Student: The target is a CENP-V/GFA domain-containing protein from leotiomyceta: MTSGRCMCGELRYEYQGEPLQKALCHCLTCRRLSGSTYTTNILVPEKAYKVTVGSPKTYSTKQDSGMMLTYSFCATCGCTISKIGDAEDFKGIVIVQAGSLDDDAVFKATDPQAELWVSRRVPWLSAMEGRAQMAEFH

The starting minibinder is: GLTLPELNARIARLKAQLPSMTADQLREVYRFAQREVRRLHRFEPRSDDEDADKIRLIFNLRHLAALVKTELARQ

In silico complex, binder last:
Amino acid sequence: MTSGRCMCGELRYEYQGEPLQKALCHCLTCRRLSGSTYTTNILVPEKAYKVTVGSPKTYSTKQDSGMMLTYSFCATCGCTISKIGDAEDFKGIVIVQAGSLDDDAVFKATDPQAELWVSRRVPWLSAMEGRAQMAEFH
Amino acid sequence: GLTLPELNARIARLKAQLPSMTADQLREVYRFAQREVRRLHRFEPRSDDEDADKIRLIFNLRHLAALVKTELARQ
């Protein structure tokens, strides 16, 4: 059982079991929604994921790939906890934002297997060695 | 077609063999990866475990395709 929350604690979630995949994403949408160079993503089955406290507010936007991305955030403090995409590869998947995890040790152990949209990586950051480098992903 | 366990084993083997492949063999692995993703998109899982395995395999096939592109560019 893994849990997470927004900054103010009014929006909380849990998921069961091992993640399906963990990845950094450098796409423009992830840059804008995070205000950072990339997001750190933990992909879990939707069936294994549950909001346990509160109700998220959502926003949908079109990613560069043409996929509709919907992200969920706290209406009070604005923290994003998860995303979903409507591409076939993401069917039945919730994309948890690793920065929202409750347990610091779990967050530090995320250790992404892949970087997505590396064609958009800024030149002042290095690629993670030994990890999948995927130029675009959809 | 391959069962999910057979596909998983095949992907692992192909990833290990990429450095020794010719350009034509690499292009065939790329076509294989794309074909298998399309097949898995249509695959109906019988359990939650099989559904998770399907999703992991789709991502592994996308990774295999990306590795093929990297190897072709290096050659």
């Amino acid at each position: 059982m893994t849990s997470g929350r927004c900054m103010c604690g009014e929006l909380r979630y849990e998921y069961q079991g091992e993640p399906l995949q963990k990845a950094l994403c450098h796409c423009l949408t992830c840059r804008r929604l995070s205000g950072s160079t990339y997001t750190t993503n933990i992909l879990v089955p939707e069936k294994a994921y549950k909001v346990t406290v509160g109700s998220p507010k959502t926003y949908s936007t079109k990613q560069d790939s043409g996929m509709m991305l919907t992200y969920s955030f706290c209406a009070t403090c604005g923290c994003t906890i998860s995303k979903i995409g409507d591409a076939e590869d993401f069917k039945g998947i919730v994309i948890v934002q690793a920065g929202s995890l409750d347990d610091d040790a779990v967050f530090k152990a995320t250790d992404p297997q892949a970087e997505l949209w590396v064609s958009r990586r800024v030149p002042w950051l290095s690629a993670m060695e030994g990890r999948a480098q995927m130029a675009e992903f959809h | 077609g391959l069962t999910l366990p057979e596909l998983n084993a095949r992907i692992a083997r192909l990833k290990a063999q990429l450095p020794s492949m010719t350009a034509d063999q690499l292009r065939e692995v790329y076509r294989f990866a794309q074909r298998e993703v399309r097949r898995l998109h249509r695959f109906e899982p019988r359990s939650d475990d099989e559904d998770a395995d399907k999703i992991r395999l789709i991502f592994n096939l996308r990774h295999l395709a990306a590795l093929v592109k990297t190897e072709l560019a290096r050659q």

Tutor: All structures and binding effects here are a model's predictions, presumably reasonable but not measured.

Student: What does the binder replacement I58Q do?

Tutor: I58, in helix 3, rests against target D89. Glutamine is predicted to be harmful, so the starting design remains the parent. No reliable bound arrangement emerges, leaving the reason uncertain.

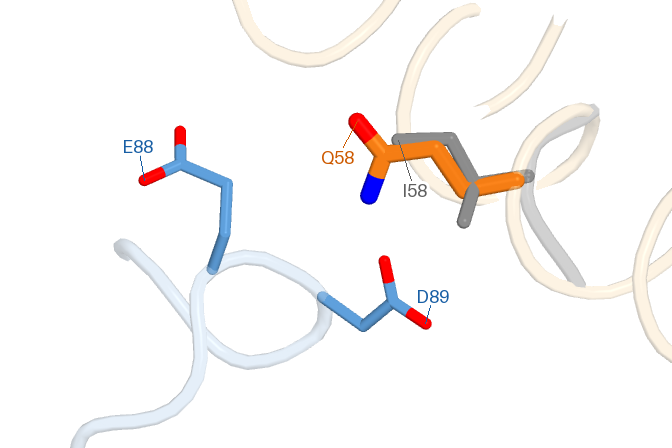
Binder I58Q is shown near target E88 and D89, with the old side chain gray, the new one orange and target residues blue. Only one of the repeated predictions is pictured each time, with dashes for its possible hydrogen bonds; the text goes by what most predictions agree on, which may be fewer bonds.

Student: And F59W+R62E?

Tutor: In helix 3, F59 touches target Q21, L43, D89, F90, I93 and F137, while R62 forms a salt bridge with D89 and meets F137. Predicted binding is greatly reduced, with no dependable pose. Tryptophan may crowd the site and glutamate may repel D89, but their effects cannot be separated.

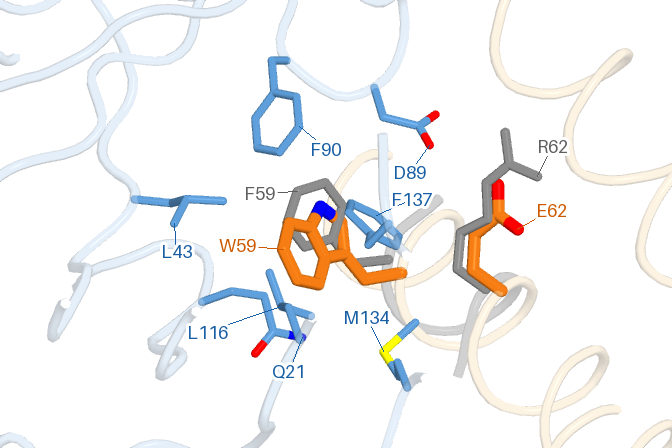
Binder F59W+R62E is shown with target residues including Q21, L43, D89 and F137.

Student: How does D48P+R56L fare?

Tutor: In the same helix, D48 pairs with target K47, and R56 lies against target L20. This candidate ranks far worse and cannot be placed with confidence. Proline removes a charge and might disturb the helix, though losing the arginine could matter as much.

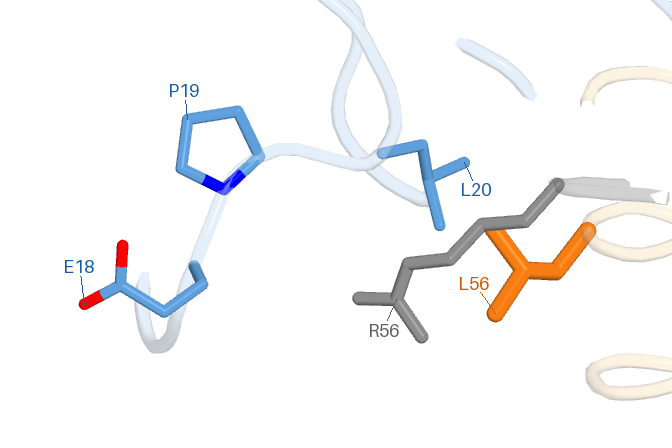
Binder R56L is shown with target E18, P19 and L20.

Student: What about R56E alone?

Tutor: Changing that arginine beside target L20 is expected to reduce affinity. Glutamate only grazes target L20 and Q21, perhaps because it lacks arginine's reach.

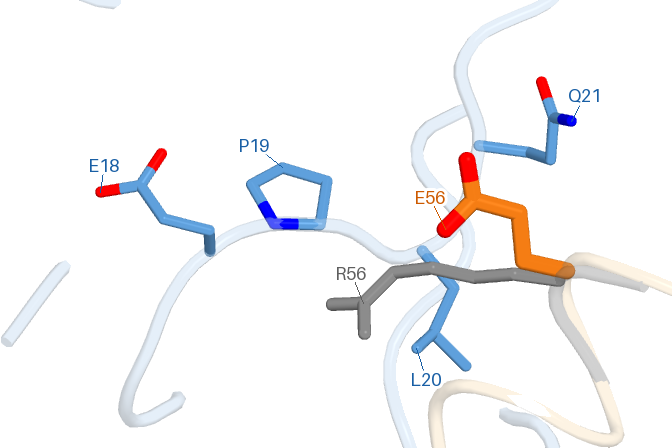
Binder R56E is shown with target E18, P19, L20 and Q21.

Student: What happens with H41K?

Tutor: H41, in helix 2, touches target E88 and hydrogen-bonds to D89. Predicted binding is improved, and this candidate becomes the parent. Lysine only brushes D89, though its charge may suit that acidic loop. Binder R56 gains a hydrogen bond to the target's E18 backbone, while binder F59 and H63 reach target L20 and Q21. Binder I55, I58 and F59 lose target I93, D89 and F137 respectively, so the benefit may involve a resettled interface.

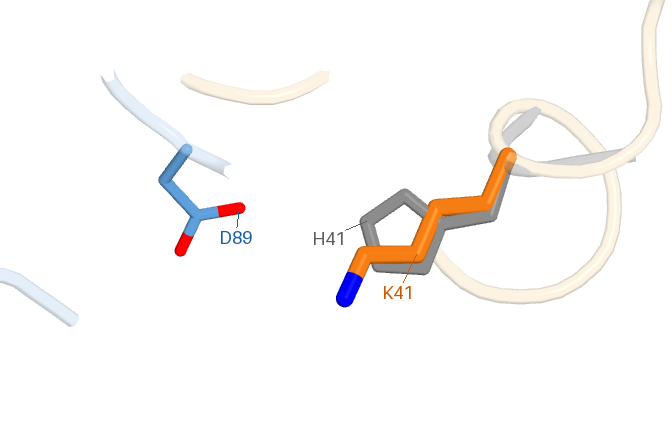
Binder H41K is shown with target D89, the old binder laid onto the new pose.

Student: How about A52I+R62H?

Tutor: A52, in helix 3, skims target L20, and R62 now bridges to target D89 and leans on H138. The predicted effect is negative. Isoleucine reaches target P45, while histidine keeps H138 but loses the salt bridge. Despite new contacts elsewhere, binder H63 also leaves target Q21, A114 and A132. Either loss could contribute.

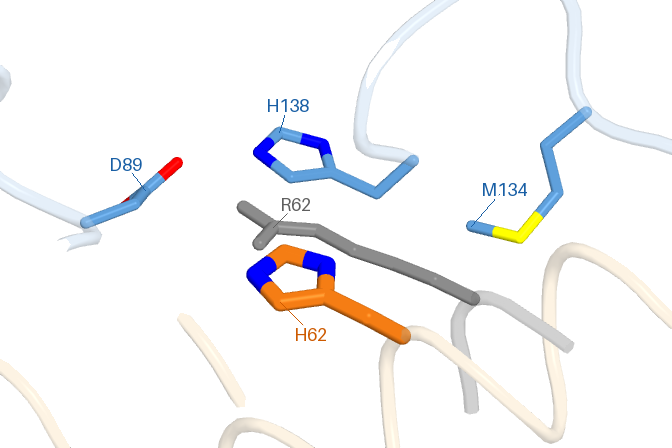
Binder R62H is shown with target D89, M134 and H138.

Student: And R56N?

Tutor: R56 hydrogen-bonds to the backbone of target E18 and P19 and lies along L20. Asparagine is predicted to be very harmful, and no convincing complex forms. As with glutamate, a shorter side chain probably cannot make arginine's contacts.

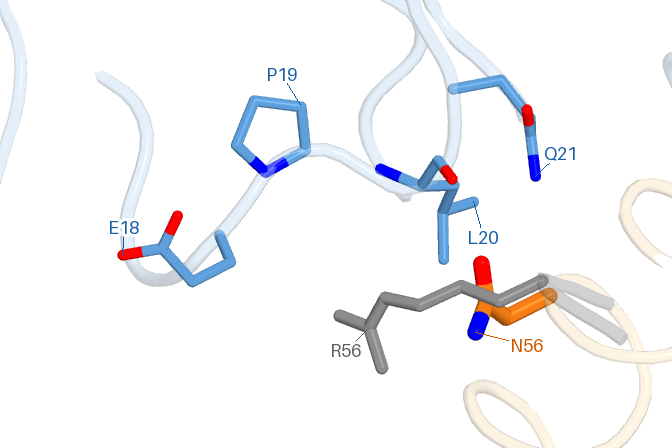
Binder R56N is shown with target E18, P19, L20 and Q21.

Student: What does F59S+A66M do?

Tutor: F59 nestles among target L20, Q21, L43 and I93, while A66, further along helix 3, lightly meets target A132, Q133 and M134. The pair ranks worse. Serine touches L20 and hydrogen-bonds to its backbone, methionine meets M134, and the binder shifts, losing H63's packing. The missing aromatic ring is a plausible cause, though it is not isolated.

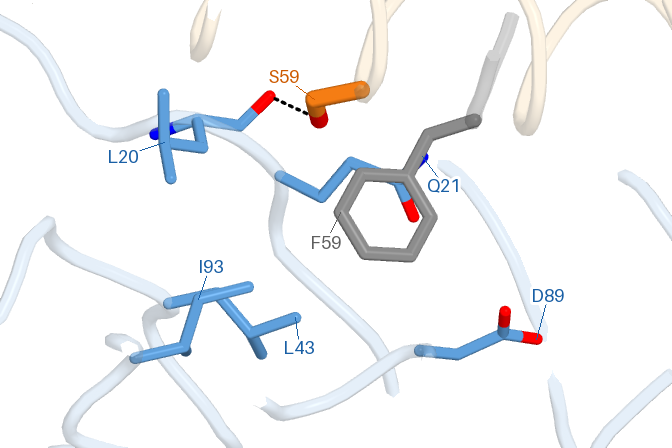
Binder F59S is shown with target L20, Q21, L43, D89 and I93.

Student: How does F43L+R62M compare?

Tutor: F43 sits in a binder loop without lasting target contact, and R62 engages target D89 and H138. Predicted binding is sharply reduced. Leucine makes no lasting contact either, and methionine retains only H138. The lost salt bridge is the likelier explanation, although the loop replacement may contribute.

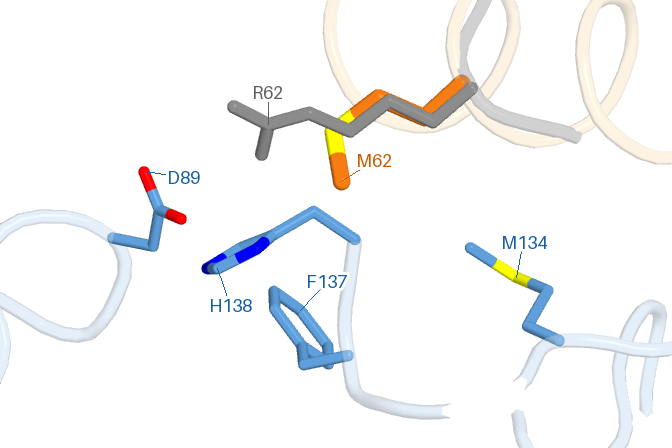
Binder R62M is shown with target D89, M134, F137 and H138.

Student: What about A66F+L67P?

Tutor: A66 skims target A132 through M134, and its neighbor L67 rests on A132. This candidate is expected to reduce affinity. Phenylalanine contacts target Q133, M134 and A135, but proline holds no contact, and binder F59 loses target L20. Proline may distort helix 3, or the ring may fit poorly.

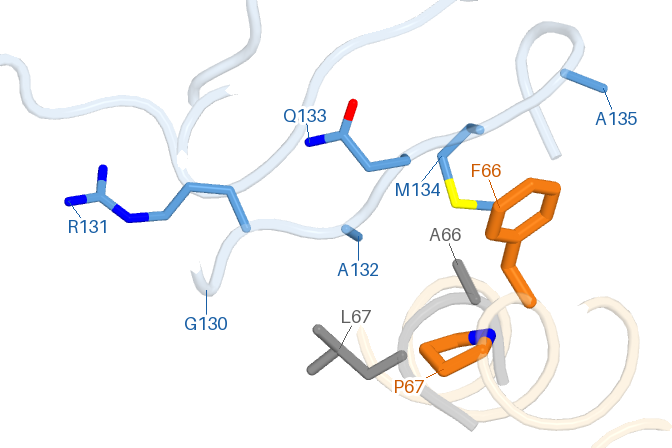
Binder A66F+L67P is shown with target G130 through A135.

Student: And A66H by itself?

Tutor: Here the same alanine beside target M134 is replaced, and the predicted effect is strongly negative. The binder finds no trustworthy pose. Histidine may be too large or polar for this close approach.

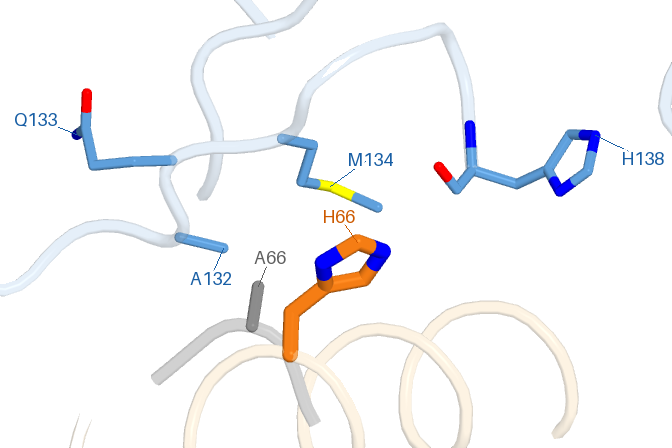
Binder A66H is shown with target A132, Q133, M134 and H138.

Student: What comes of K41R+D48E?

Tutor: K41 brushes target D89, and D48 forms a salt bridge with target K47. The candidate ranks far worse, with no reliable placement. Both charges are preserved, so length or shape may matter at one or both positions.

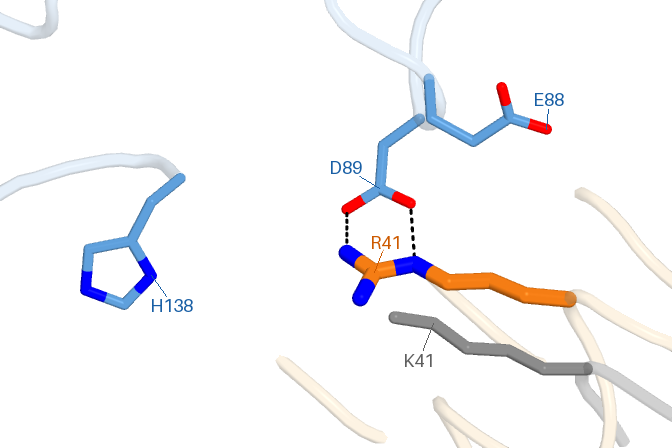
Binder K41R is shown with target E88, D89 and H138.

Student: How about A66D?

Tutor: The alanine again starts in light contact with target A132, Q133 and M134. Aspartate is expected to reduce affinity greatly, and its pose is uncertain. Together with histidine, this suggests a preference for something small and nonpolar.

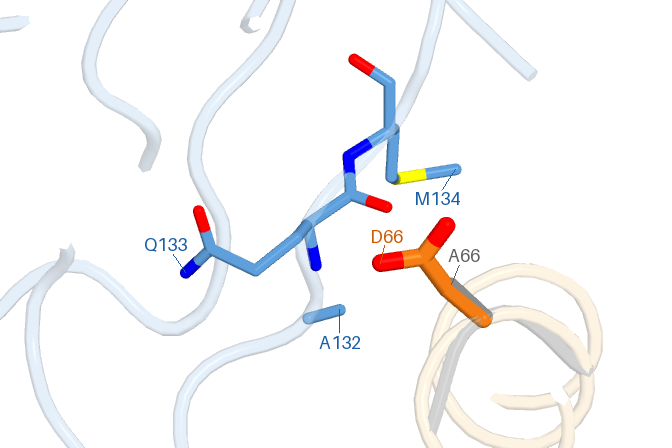
Binder A66D is laid onto the earlier design's pose, with target A132, Q133 and M134.

Student: What does I55V do?

Tutor: I55, in helix 3, presses against target L20. Valine is predicted to be very harmful. It still touches L20, while binder H63 trades target Q21 and A114 for a hydrogen bond to the Q113 backbone. The helix may settle differently, but the contacts hardly explain so large an effect.

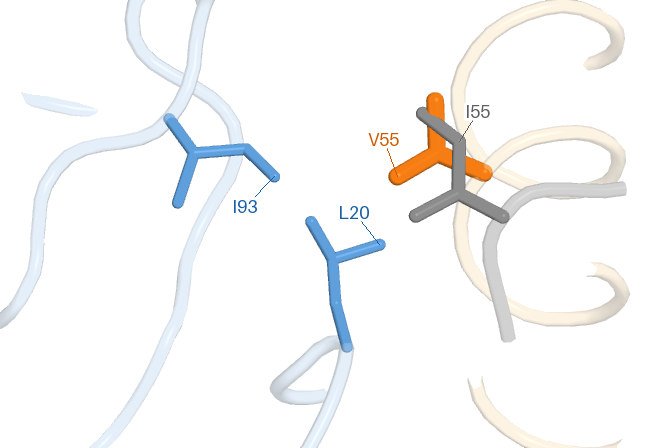
Binder I55V is shown with target L20 and I93.

Student: And R10E+L67S?

Tutor: R10, in helix 1, has no persistent target contact, while L67 rests on target A132. The pair is predicted to be helpful and joins H41K in the parent. Glutamate also stays off the target, serine just grazes A132, and binder A66 now sits against target M134. A smaller residue at 67 might let the helix approach, but neither replacement can be credited alone.

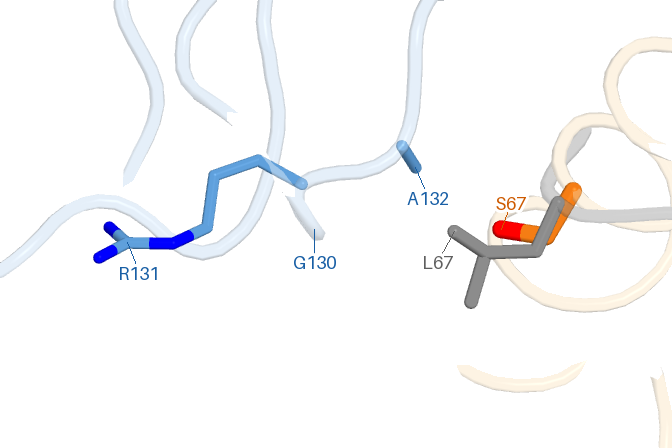
Binder L67S is shown with target G130, R131 and A132.

Student: How does D49A+L61N fare?

Tutor: Both residues lie in helix 3 without sustained target contact. This candidate ranks better, and both replacements are kept. Neither new side chain engages the target steadily, so the contacts do not explain the gain.

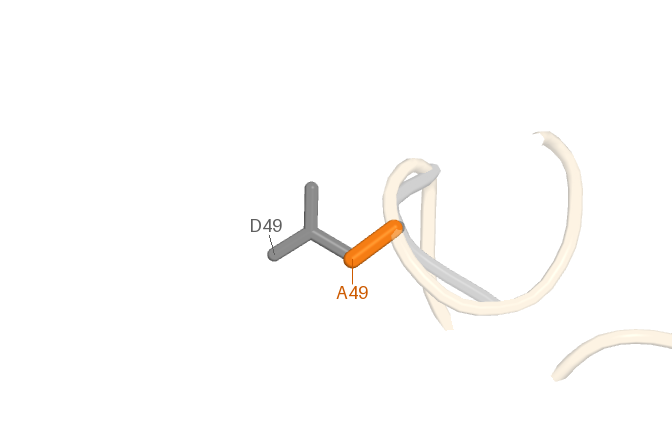
Binder D49A is shown, with no target residue close enough to draw.

Student: Which design ranks best overall?

Tutor: The one carrying R10E+H41K+D49A+L61N+L67S, which ranks far better than the start and has a confidently predicted interface: GLTLPELNAEIARLKAQLPSMTADQLREVYRFAQREVRRLKRFEPRSDAEDADKIRLIFNNRHLAASVKTELARQ

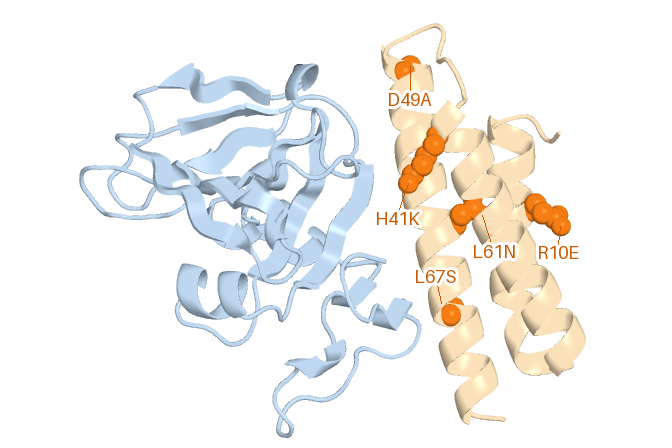
The whole final complex is shown with the target pale blue, the binder pale orange and side chains differing from the start as orange spheres.

Student: What does this target want from a binder?

Tutor: The predictions favor an interface carried mainly by helix 3, with nonpolar packing at its center. That means isoleucine at 55 against target L20, and phenylalanine at 59 among target L20, Q21, L43 and I93. Binder H63, never itself replaced, hydrogen-bonds to target Q21 and touches A114, A132 and M134, while a small alanine at 66 fits against M134.

Around these, the favored design has arginine at 56 reaching the target's E18 and P19 backbone, aspartate at 48 pairing with target K47, and lysine at 41 and arginine at 62 both forming salt bridges with target D89.

Single replacements argue against shortening 55 or 56, glutamine at 58, and histidine or aspartate at 66. Paired replacements argue, less certainly, against changing D48, F59 or R62, or putting proline in helix 3.